An aspartate on a target helix sits at the centre of this site, with an arginine on one side and a nonpolar patch on the other that extends to the edge of a β-strand. The target is an anti-sigma factor antagonist from Streptosporangiaceae, possibly a single domain of it, and the binder is a 119-residue nanobody. All structures and binding effects here are computed predictions, not experimental findings.

Target sequence: MDEFTVDLDRHGDIVVIRLHGELDLRTAPTLRDCLAVALSQLDAPIVVVDASRLTFCDSSGVSVLLSGYGLAKAAGGHLALSCVGGRLTRVLEVTGLISHFQIFPTTHEALAELR

Starting binder: EVQLLESGGGLVQPGGSLRLSCAASGRISGDYSMAWFRQAPGKERELVSEISVLGNINYADSVKGRFTISRDNSKNTLYLQMNSLKPEDTAVYYCNAGGFVGNRWRQYWGQGTLVTVSS

Folding the sequences together gives this model.
């Protein structure tokens, strides 16, 4: 059984969400709920979604990320991606969403920049 | 650690009703989601209904209008009221809960309760 898991880590005013496994129609509701919790941590939350351990992502996964971005912006915050592999980059490109996200090579760089 | 125990399954005639219960024990930090899934023989497990972390309620199209999910926080219990049951509702029904335990999102499953709809 493929297991999708999420770790939440707090770095000052930034919440890091680390994804493990496959993000698809089956697992998207889990990420939706995780993002809702992350966005409730702070006023005007900044969330970094670390995709270093993400092994698969399709349009369902991208849709959840886009929805999270919208919720973060509505709350006066921001959502960025880090450690985006080639597969996720290609899905973002094909769906026309690559320019909607701020993408960092590493979580460390995201944290340094978004302070 | 969270443990989930389902009850209320059984044999019922088409058009009948059943009420499933899921008692949760243990701790989940912060808000958590709860859901009912079902798995019929030869089919994949499917979502029946859920209460999301934000409290939003969703139903599969196949059960809308017939099933009602609810939660009693004082008893830490999730319910599924199933009305107008059809043979195609025959399945093992599983309770599911999700939430952060520490910094990691955890999912918990019950052992399931069998619902059989047959004349």
């Amino acid at each position: 059984m493929d297991e999708f898991t999420v770790d939440l880590d707090r770095h000052g005013d930034i919440v890091v969400i680390r994804l493990h496994g496959e993000l698809d129609l089956r697992t998207a509701p889990t990420l939706r709920d995780c993002l809702a919790v992350a966005l409730s941590q702070l006023d005007a939350p900044i969330v970094v979604v670390d995709a270093s351990r993400l092994t698969f992502c399709d349009s369902s996964g991208v849709s959840v990320l886009l929805s999270g971005y919208g919720l973060a912006k509505a709350a006066g915050g921001h959502l960025a991606l880090s450690c985006v592999g080639g597969r996720l980059t290609r899905v973002l490109e094909v769906t026309g969403l690559i320019s909607h996200f701020q993408i960092f090579p590493t979580t460390h760089e995201a944290l340094a920049e978004l302070r | 650690e969270v443990q989930l125990l389902e009850s209320g399954g059984g044999l019922v005639q088409p058009g009948g009703s059943l009420r499933l219960s899921c008692a949760a024990s243990g701790r989940i930090s912060g808000d958590y989601s709860m859901a009912w899934f079902r798995q019929a023989p030869g089919k994949e497990r499917e979502l029946v209904s859920e209460i999301s972390v934000l409290g939003n309620i969703n139903y599969a199209d196949s059960v809308k209008g017939r099933f009602t999910i609810s939660r009693d926080n004082s008893k830490n219990t999730l319910y599924l009221q199933m009305n107008s049951l059809k043979p195609e509702d025959t399945a093992v029904y599983y309770c599911n809960a999700g939430g952060f335990v520490g910094n990691r999102w955890r999912q918990y499953w019950g052992q399931g309760t069998l619902v059989t709809v047959s004349s």

At the start, the binder's CDR2 lies against the helix: Glu50 forms a salt bridge with target Arg32, and Val53 rests on the central aspartate, Asp33, and on target Val37. In CDR3, Asn103 and Trp105 pair backbone to backbone with the target strand, while Phe100 reaches between strand and helix.

The first mutant combines S52G, N56E and Q107K. Binder Ser52 grazes target Arg32 and Asp33, Asn56 has no lasting contact, and Gln107 hydrogen-bonds to target Thr30. Against the starting design, this mutant likely wins on binding. Glu56 leans on target Arg32 and forms a salt bridge with it, though it also approaches the like-charged Asp33, while Gly52 and Lys107 keep the old contacts. The new charge pair may help, but no mutation is tested separately. All three are carried forward.

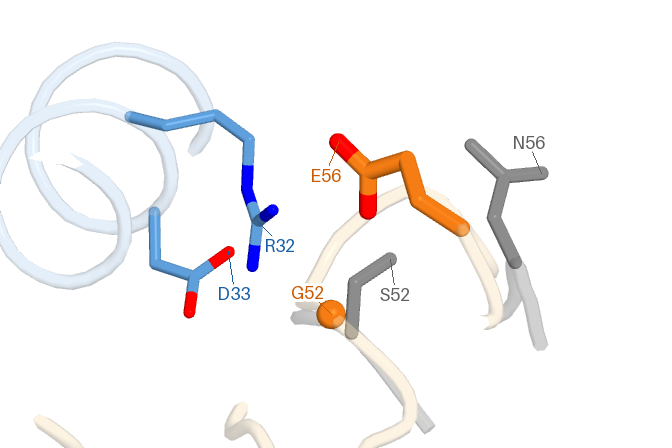
N56E and S52G beside target Arg32 and Asp33, with old side chains gray, new ones orange and target residues blue. These views use one predicted model apiece and draw its polar contacts as dashes; the text goes by what most predictions agree on, which may be fewer bonds.

G99M adds a side chain at a CDR3 position with no stable target contact. The predicted effect on affinity is beneficial. Met99 makes no stable contact either, and binder Glu56 stops packing against target Arg32, so the contacts do not explain the gain. Replacing a flexible glycine may steady the loop. G99M is kept.

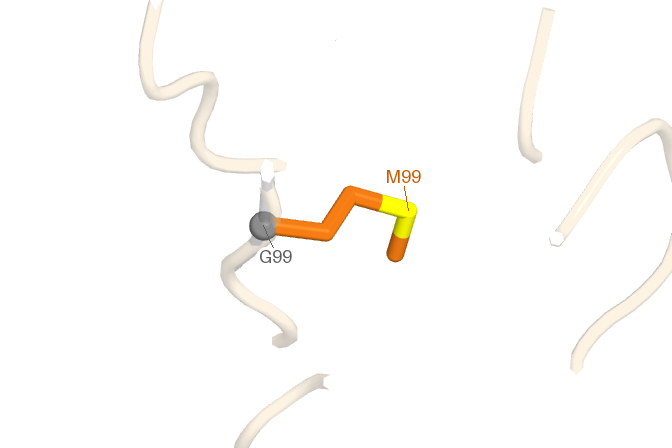
G99M, with no target residue near enough to draw.

D31K, S33A and N103T come together. Binder Asp31 skims target Val37 and Ser40, and binder Ser33 hydrogen-bonds to target Asp33. Asn103 lies against target Leu8, pairs with its backbone and hydrogen-bonds to target Asp9. Under these mutations, the modelled affinity hardly moves. Lys31 remains peripheral, Ala33 trades the hydrogen bond for packing, and Thr103 keeps only the backbone pairing. The lost side-chain bonds seem either dispensable or compensated. The set is not adopted.

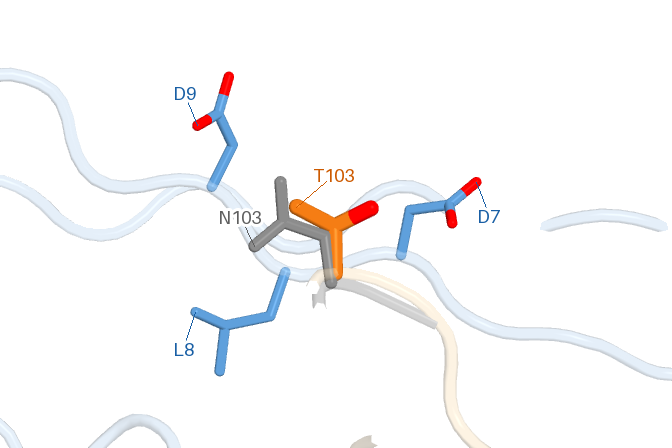
N103T beside target Asp7, Leu8 and Asp9.

Another mutant carries E56Q, N103H and W105M. Binder Glu56 sits near target Asp33, and Asn103 holds the strand at Leu8 and Asp9. Trp105 pairs with the backbone of target Val6 and covers target Thr30, Asp33 and Cys34. Predicted affinity is greatly decreased relative to the best design so far, and no reliable binding pose emerges. Losing the large ring against the helix is a plausible cause, though the other mutations may contribute. None is retained.

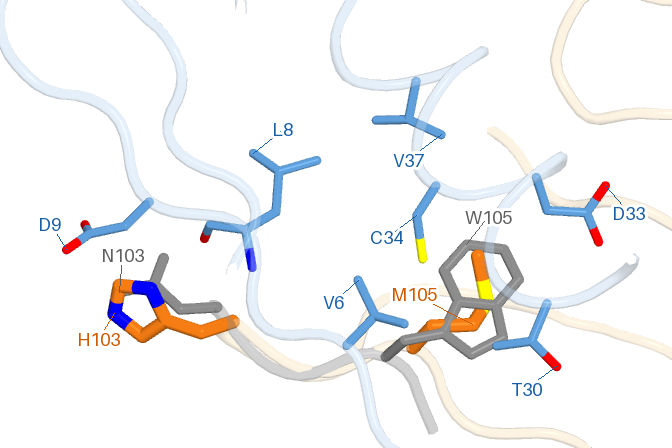
W105M and N103H, with target residues including Val6, Leu8, Thr30, Asp33 and Cys34.

N103T is then made alone, replacing the asparagine that touches target Leu8 and Asp9. The likely effect is that binding gets neither stronger nor weaker. Thr103 keeps the backbone bond and packing with Leu8 but gives up the bond to Asp9, which suggests that this position works mainly through its main chain. Asn103 stays.

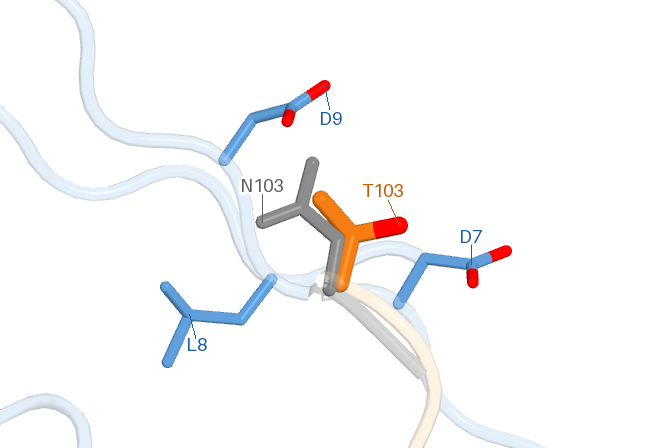
N103T along the target strand at Asp7, Leu8 and Asp9.

S29P is combined with S33A and N103T. Binder Ser29 has no regular target partner, Ser33 bonds to target Asp33, and Asn103 meets target Leu8 and Asp9. Against the best design so far, the combination likely ties on binding. Pro29 stays off the interface, Ala33 rests on target Asp33, and Thr103 preserves the backbone pairing. A small side chain at binder position 33 again appears acceptable without its hydroxyl. The design is left as it was.

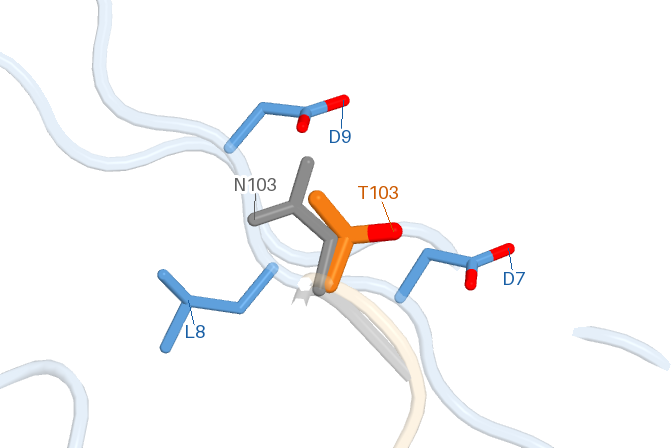
N103T with target Asp7, Leu8 and Asp9.

G52Y, V53D and N58Q all fall in CDR2. Gly52 brushes target Arg32 and Asp33, and Asn58 just reaches Arg32. Val53 hydrogen-bonds through its backbone to target Asp33 and nestles against that residue, Ala36 and Val37. The expected effect on affinity is strongly detrimental. Tyr52 now lies on target Arg32, Asp33 and Ala36, Asp53 has no lasting contact, and Gln58 stays marginal. A carboxylate probably suits this partly nonpolar, partly acidic spot poorly, and the tyrosine may displace the loop. All three are dropped.

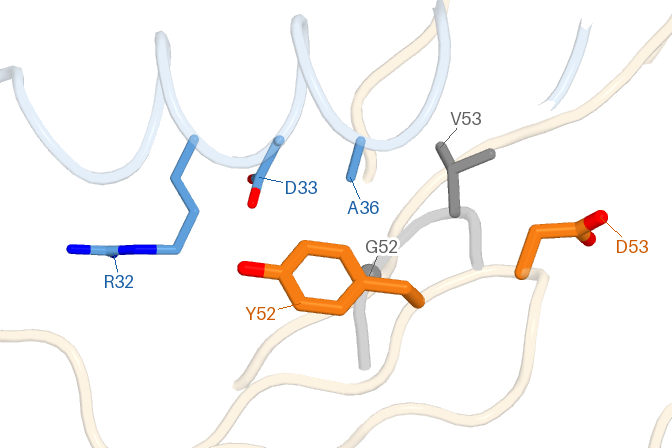
G52Y and V53D near target Arg32, Asp33 and Ala36, with the old binder laid onto the new pose.

S33N, N58W and K107N touch all three binder loops. Ser33 bonds to target Asp33, Asn58 grazes target Arg32, and Lys107 both bonds to and lies against target Thr30. Under these mutations, predicted affinity moves sharply downward. The binder cannot be placed with confidence, so no contacts explain the loss. Crowding by tryptophan and a weaker hold on Thr30 are both possible. The mutant is set aside.

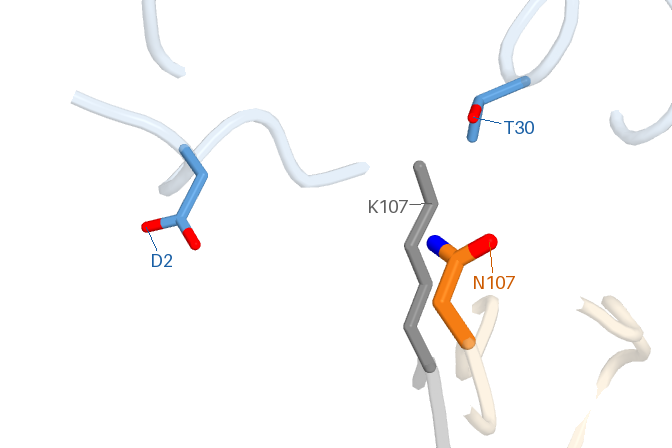
K107N with target Asp2 and Thr30.

The next mutant has G30S, D31K and L54A. Binder Gly30 makes no consistent contact, Asp31 skims target Val37 and Ser40, and Leu54 rests on target Ala36. Computed affinity is increased relative to the best design so far. Lys31 now packs against Val37 and Ser40, Ala54 only just reaches Ala36, and Ser30 remains without a partner. The lysine's long chain offers a visible explanation, but the gain cannot be assigned to one mutation. All three are carried forward.

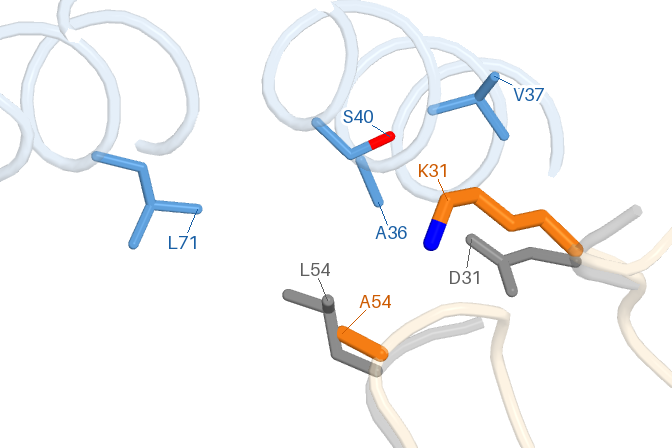
D31K and L54A with target Ala36, Val37, Ser40 and Leu71.

V53Y, N103I and W105V alter both halves of the interface. Binder Val53 sits on target Asp33, Ala36 and Val37, while Asn103 and Trp105 pair with the strand and the tryptophan also covers the helix. The likely effect is that binding gets much weaker. No dependable pose is found. Tyrosine may be too large for its place and valine too small to stand in for tryptophan, but the effects cannot be separated. None is kept.

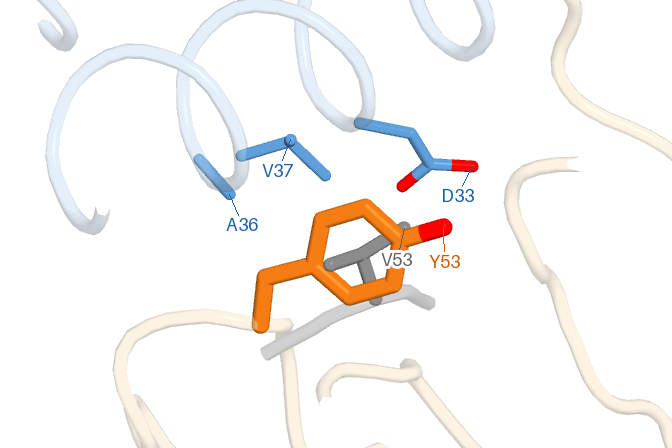
V53Y with target Asp33, Ala36 and Val37.

V53T swaps a methyl for a hydroxyl on the valine that contacts target Asp33, Ala36 and Val37. Against the best design so far, V53T likely loses heavily on binding. Thr53 keeps the backbone bond and adds a hydrogen bond to the main chain of target Asp33, but no longer packs against Ala36. Since the shape is nearly unchanged, polarity is the probable cause: the new bond may not repay the cost of stripping water from the hydroxyl. Val53 stays.

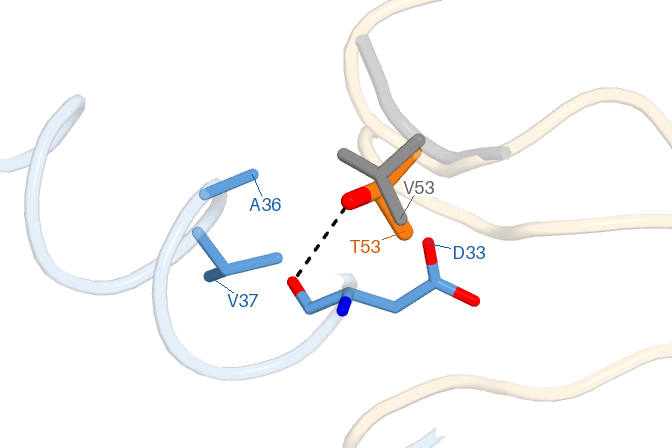
V53T against the target helix at Asp33, Ala36 and Val37.

G52P and N58L are tried with F100L. Binder Gly52 and Asn58 lightly touch the helix around target Arg32, while Phe100 fits among target Val6, Leu8, Cys34 and Val37. The modelled effect on affinity is severely detrimental. Leu100 retains only Leu8, Pro52 and Leu58 remain marginal, and binder Lys31 loses its packing. An underfilled hydrophobic patch is a reasonable explanation, although proline could also strain CDR2. The set is discarded.

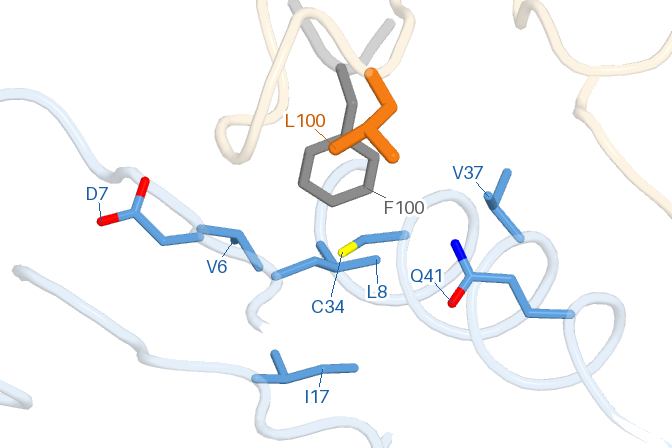
F100L among target residues including Val6, Leu8, Ile17, Cys34 and Val37.

G52K alone replaces the glycine that brushes target Arg32 and Asp33. Under G52K, the binder's predicted affinity moves far downward, and its placement becomes uncertain. There is probably little room here, and a positive charge beside Arg32 may add to the penalty. Limited space would also fit the mutants with tyrosine and proline at this position. Gly52 remains.

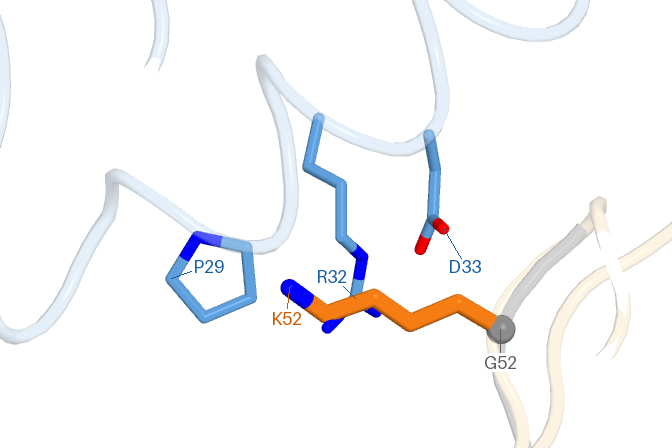
G52K near target Pro29, Arg32 and Asp33, with the mutant laid onto the earlier design's pose.

V53A, N58F and R104M follow. Binder Val53 lies on the helix, Asn58 grazes target Arg32, and Arg104 forms a salt bridge with target Asp7. Expected affinity is greatly decreased relative to the best design so far. There is no trustworthy pose to inspect. Alanine offers less nonpolar surface, methionine cannot form the salt bridge, and phenylalanine adds bulk, any of which could matter. None is adopted.

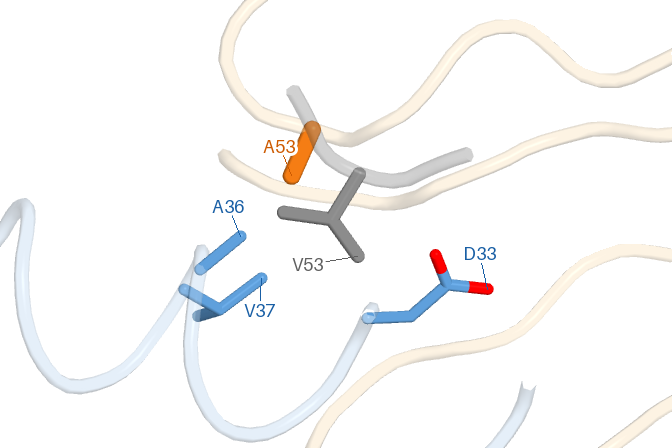
V53A with target Asp33, Ala36 and Val37.

K31D restores the starting residue where binder Lys31 lies against target Val37 and Ser40. The likely effect is that binding gets neither stronger nor weaker. Asp31 makes only glancing contact, so the lysine's packing appears to add little. The earlier gain therefore more probably comes from G30S, L54A or both, in a way the contacts do not reveal. Lys31 is retained.

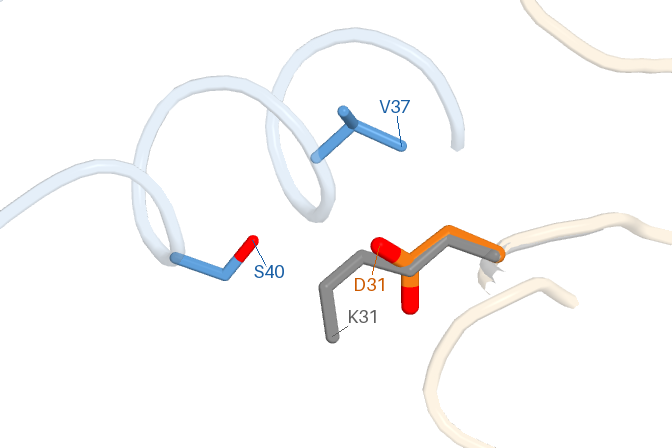
K31D beside target Val37 and Ser40.

S33Y, E50Y and N103F each introduce an aromatic ring. Binder Ser33 bonds to target Asp33, Glu50 pairs with target Arg32 while lying near Asp33, and Asn103 bonds to target Leu8 and Asp9. Against the best design so far, this mutant likely loses by a wide margin. The binder takes a different pose, with Tyr33 on target Asp33, Ala36 and Val37, Tyr50 on target Cys34 and Val37, and Phe103 off the strand. The new packing apparently cannot replace the salt bridge and backbone pairing. The mutations are not kept.

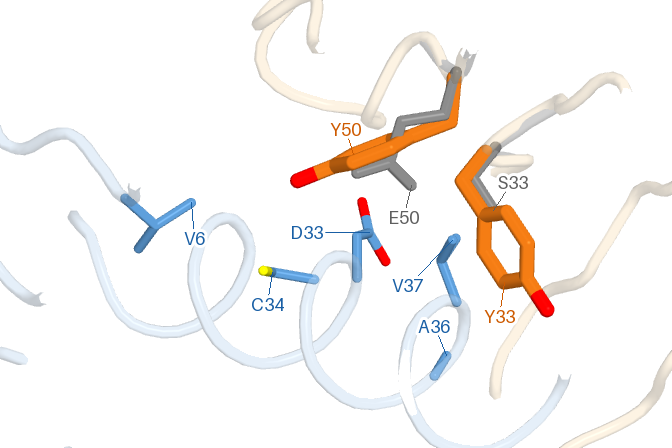
E50Y and S33Y with target Val6, Asp33, Cys34, Ala36 and Val37, the old binder laid onto the new pose.

F100Y adds a hydroxyl to the ring that sits among target Val6, Leu8, Cys34 and Val37. The predicted effect on affinity is detrimental. Tyr100 hydrogen-bonds to the backbone of Cys34 and keeps most of the packing, but loses Val6. As with V53T, a polar group in a nonpolar setting seems to cost more than its hydrogen bond returns, though the loss is smaller here. Phe100 stays.

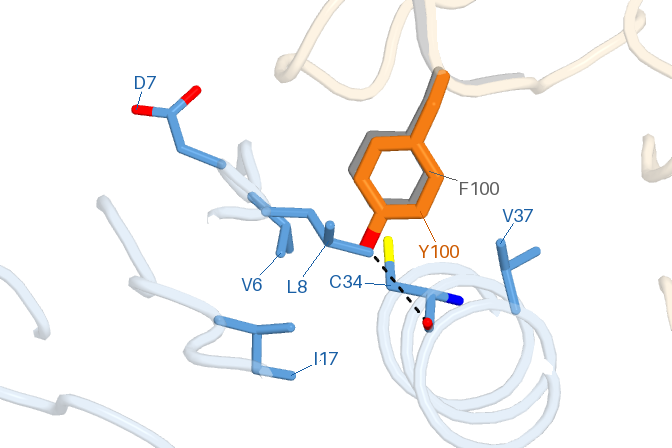
F100Y with target Val6, Asp7, Leu8, Ile17, Cys34 and Val37.

G52L, E56D and F100I are made together. Binder Gly52 skims target Arg32 and Asp33, Glu56 lies near Asp33, and Phe100 fills the patch between strand and helix. Under these mutations, computed affinity moves steeply downward, and no convincing pose results. Bulk at position 52 and loss of the ring at 100 would both agree with earlier mutants, but neither is isolated here. The set is dropped.

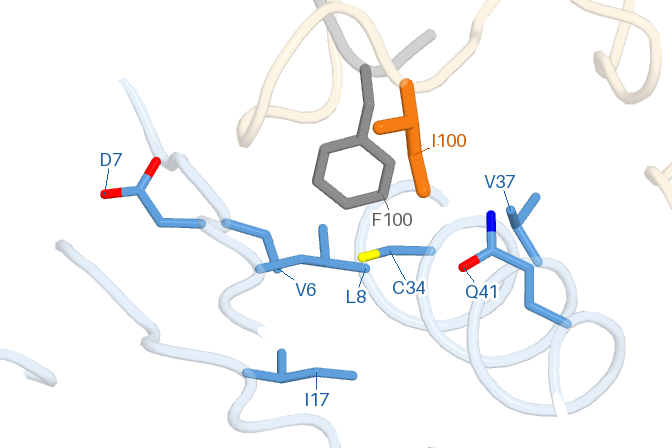
F100I among target residues including Val6, Leu8, Ile17, Cys34 and Val37.

The best design overall carries G30S, D31K, S52G, L54A, N56E, G99M and Q107K. It is predicted to bind far better than the starting nanobody, and its interface is modelled with confidence.

Final binder: EVQLLESGGGLVQPGGSLRLSCAASGRISSKYSMAWFRQAPGKERELVSEIGVAGEINYADSVKGRFTISRDNSKNTLYLQMNSLKPEDTAVYYCNAGMFVGNRWRKYWGQGTLVTVSS

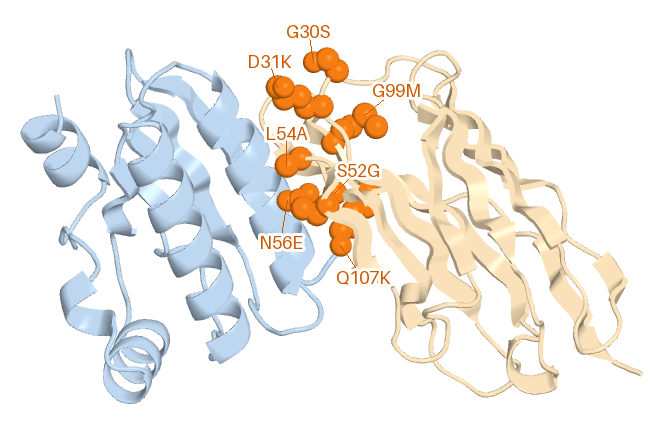
The whole final complex, with the target pale blue, the binder pale orange and side chains that differ from the start as orange spheres.

The predictions favor a binder that covers the target helix with well-fitted nonpolar groups while pairing with the neighbouring strand. The clearest preferences are valine at binder position 53, against target Asp33, Ala36 and Val37, and phenylalanine at 100, among target Val6, Leu8, Cys34 and Val37. Binder positions 103 and 105 supply the backbone pairing. Asparagine or threonine serves at 103, and tryptophan looks preferable at 105, although it is only replaced alongside other mutations. Methionine is favored over glycine at 99 despite making no stable contact.

Around this core, the favored design pairs binder Glu50 with target Arg32, Arg104 with target Asp7, and Lys107 with target Thr30, though their separate contributions are unknown. Binder position 31 accepts either charge, and 33 appears to accept serine or alanine. The predictions favor keeping position 52 as small as glycine and avoiding hydroxyls at 53 and 100, even where they add a hydrogen bond. With less certainty, they also argue against exchanging the rings at 100 and 105 for aliphatic side chains.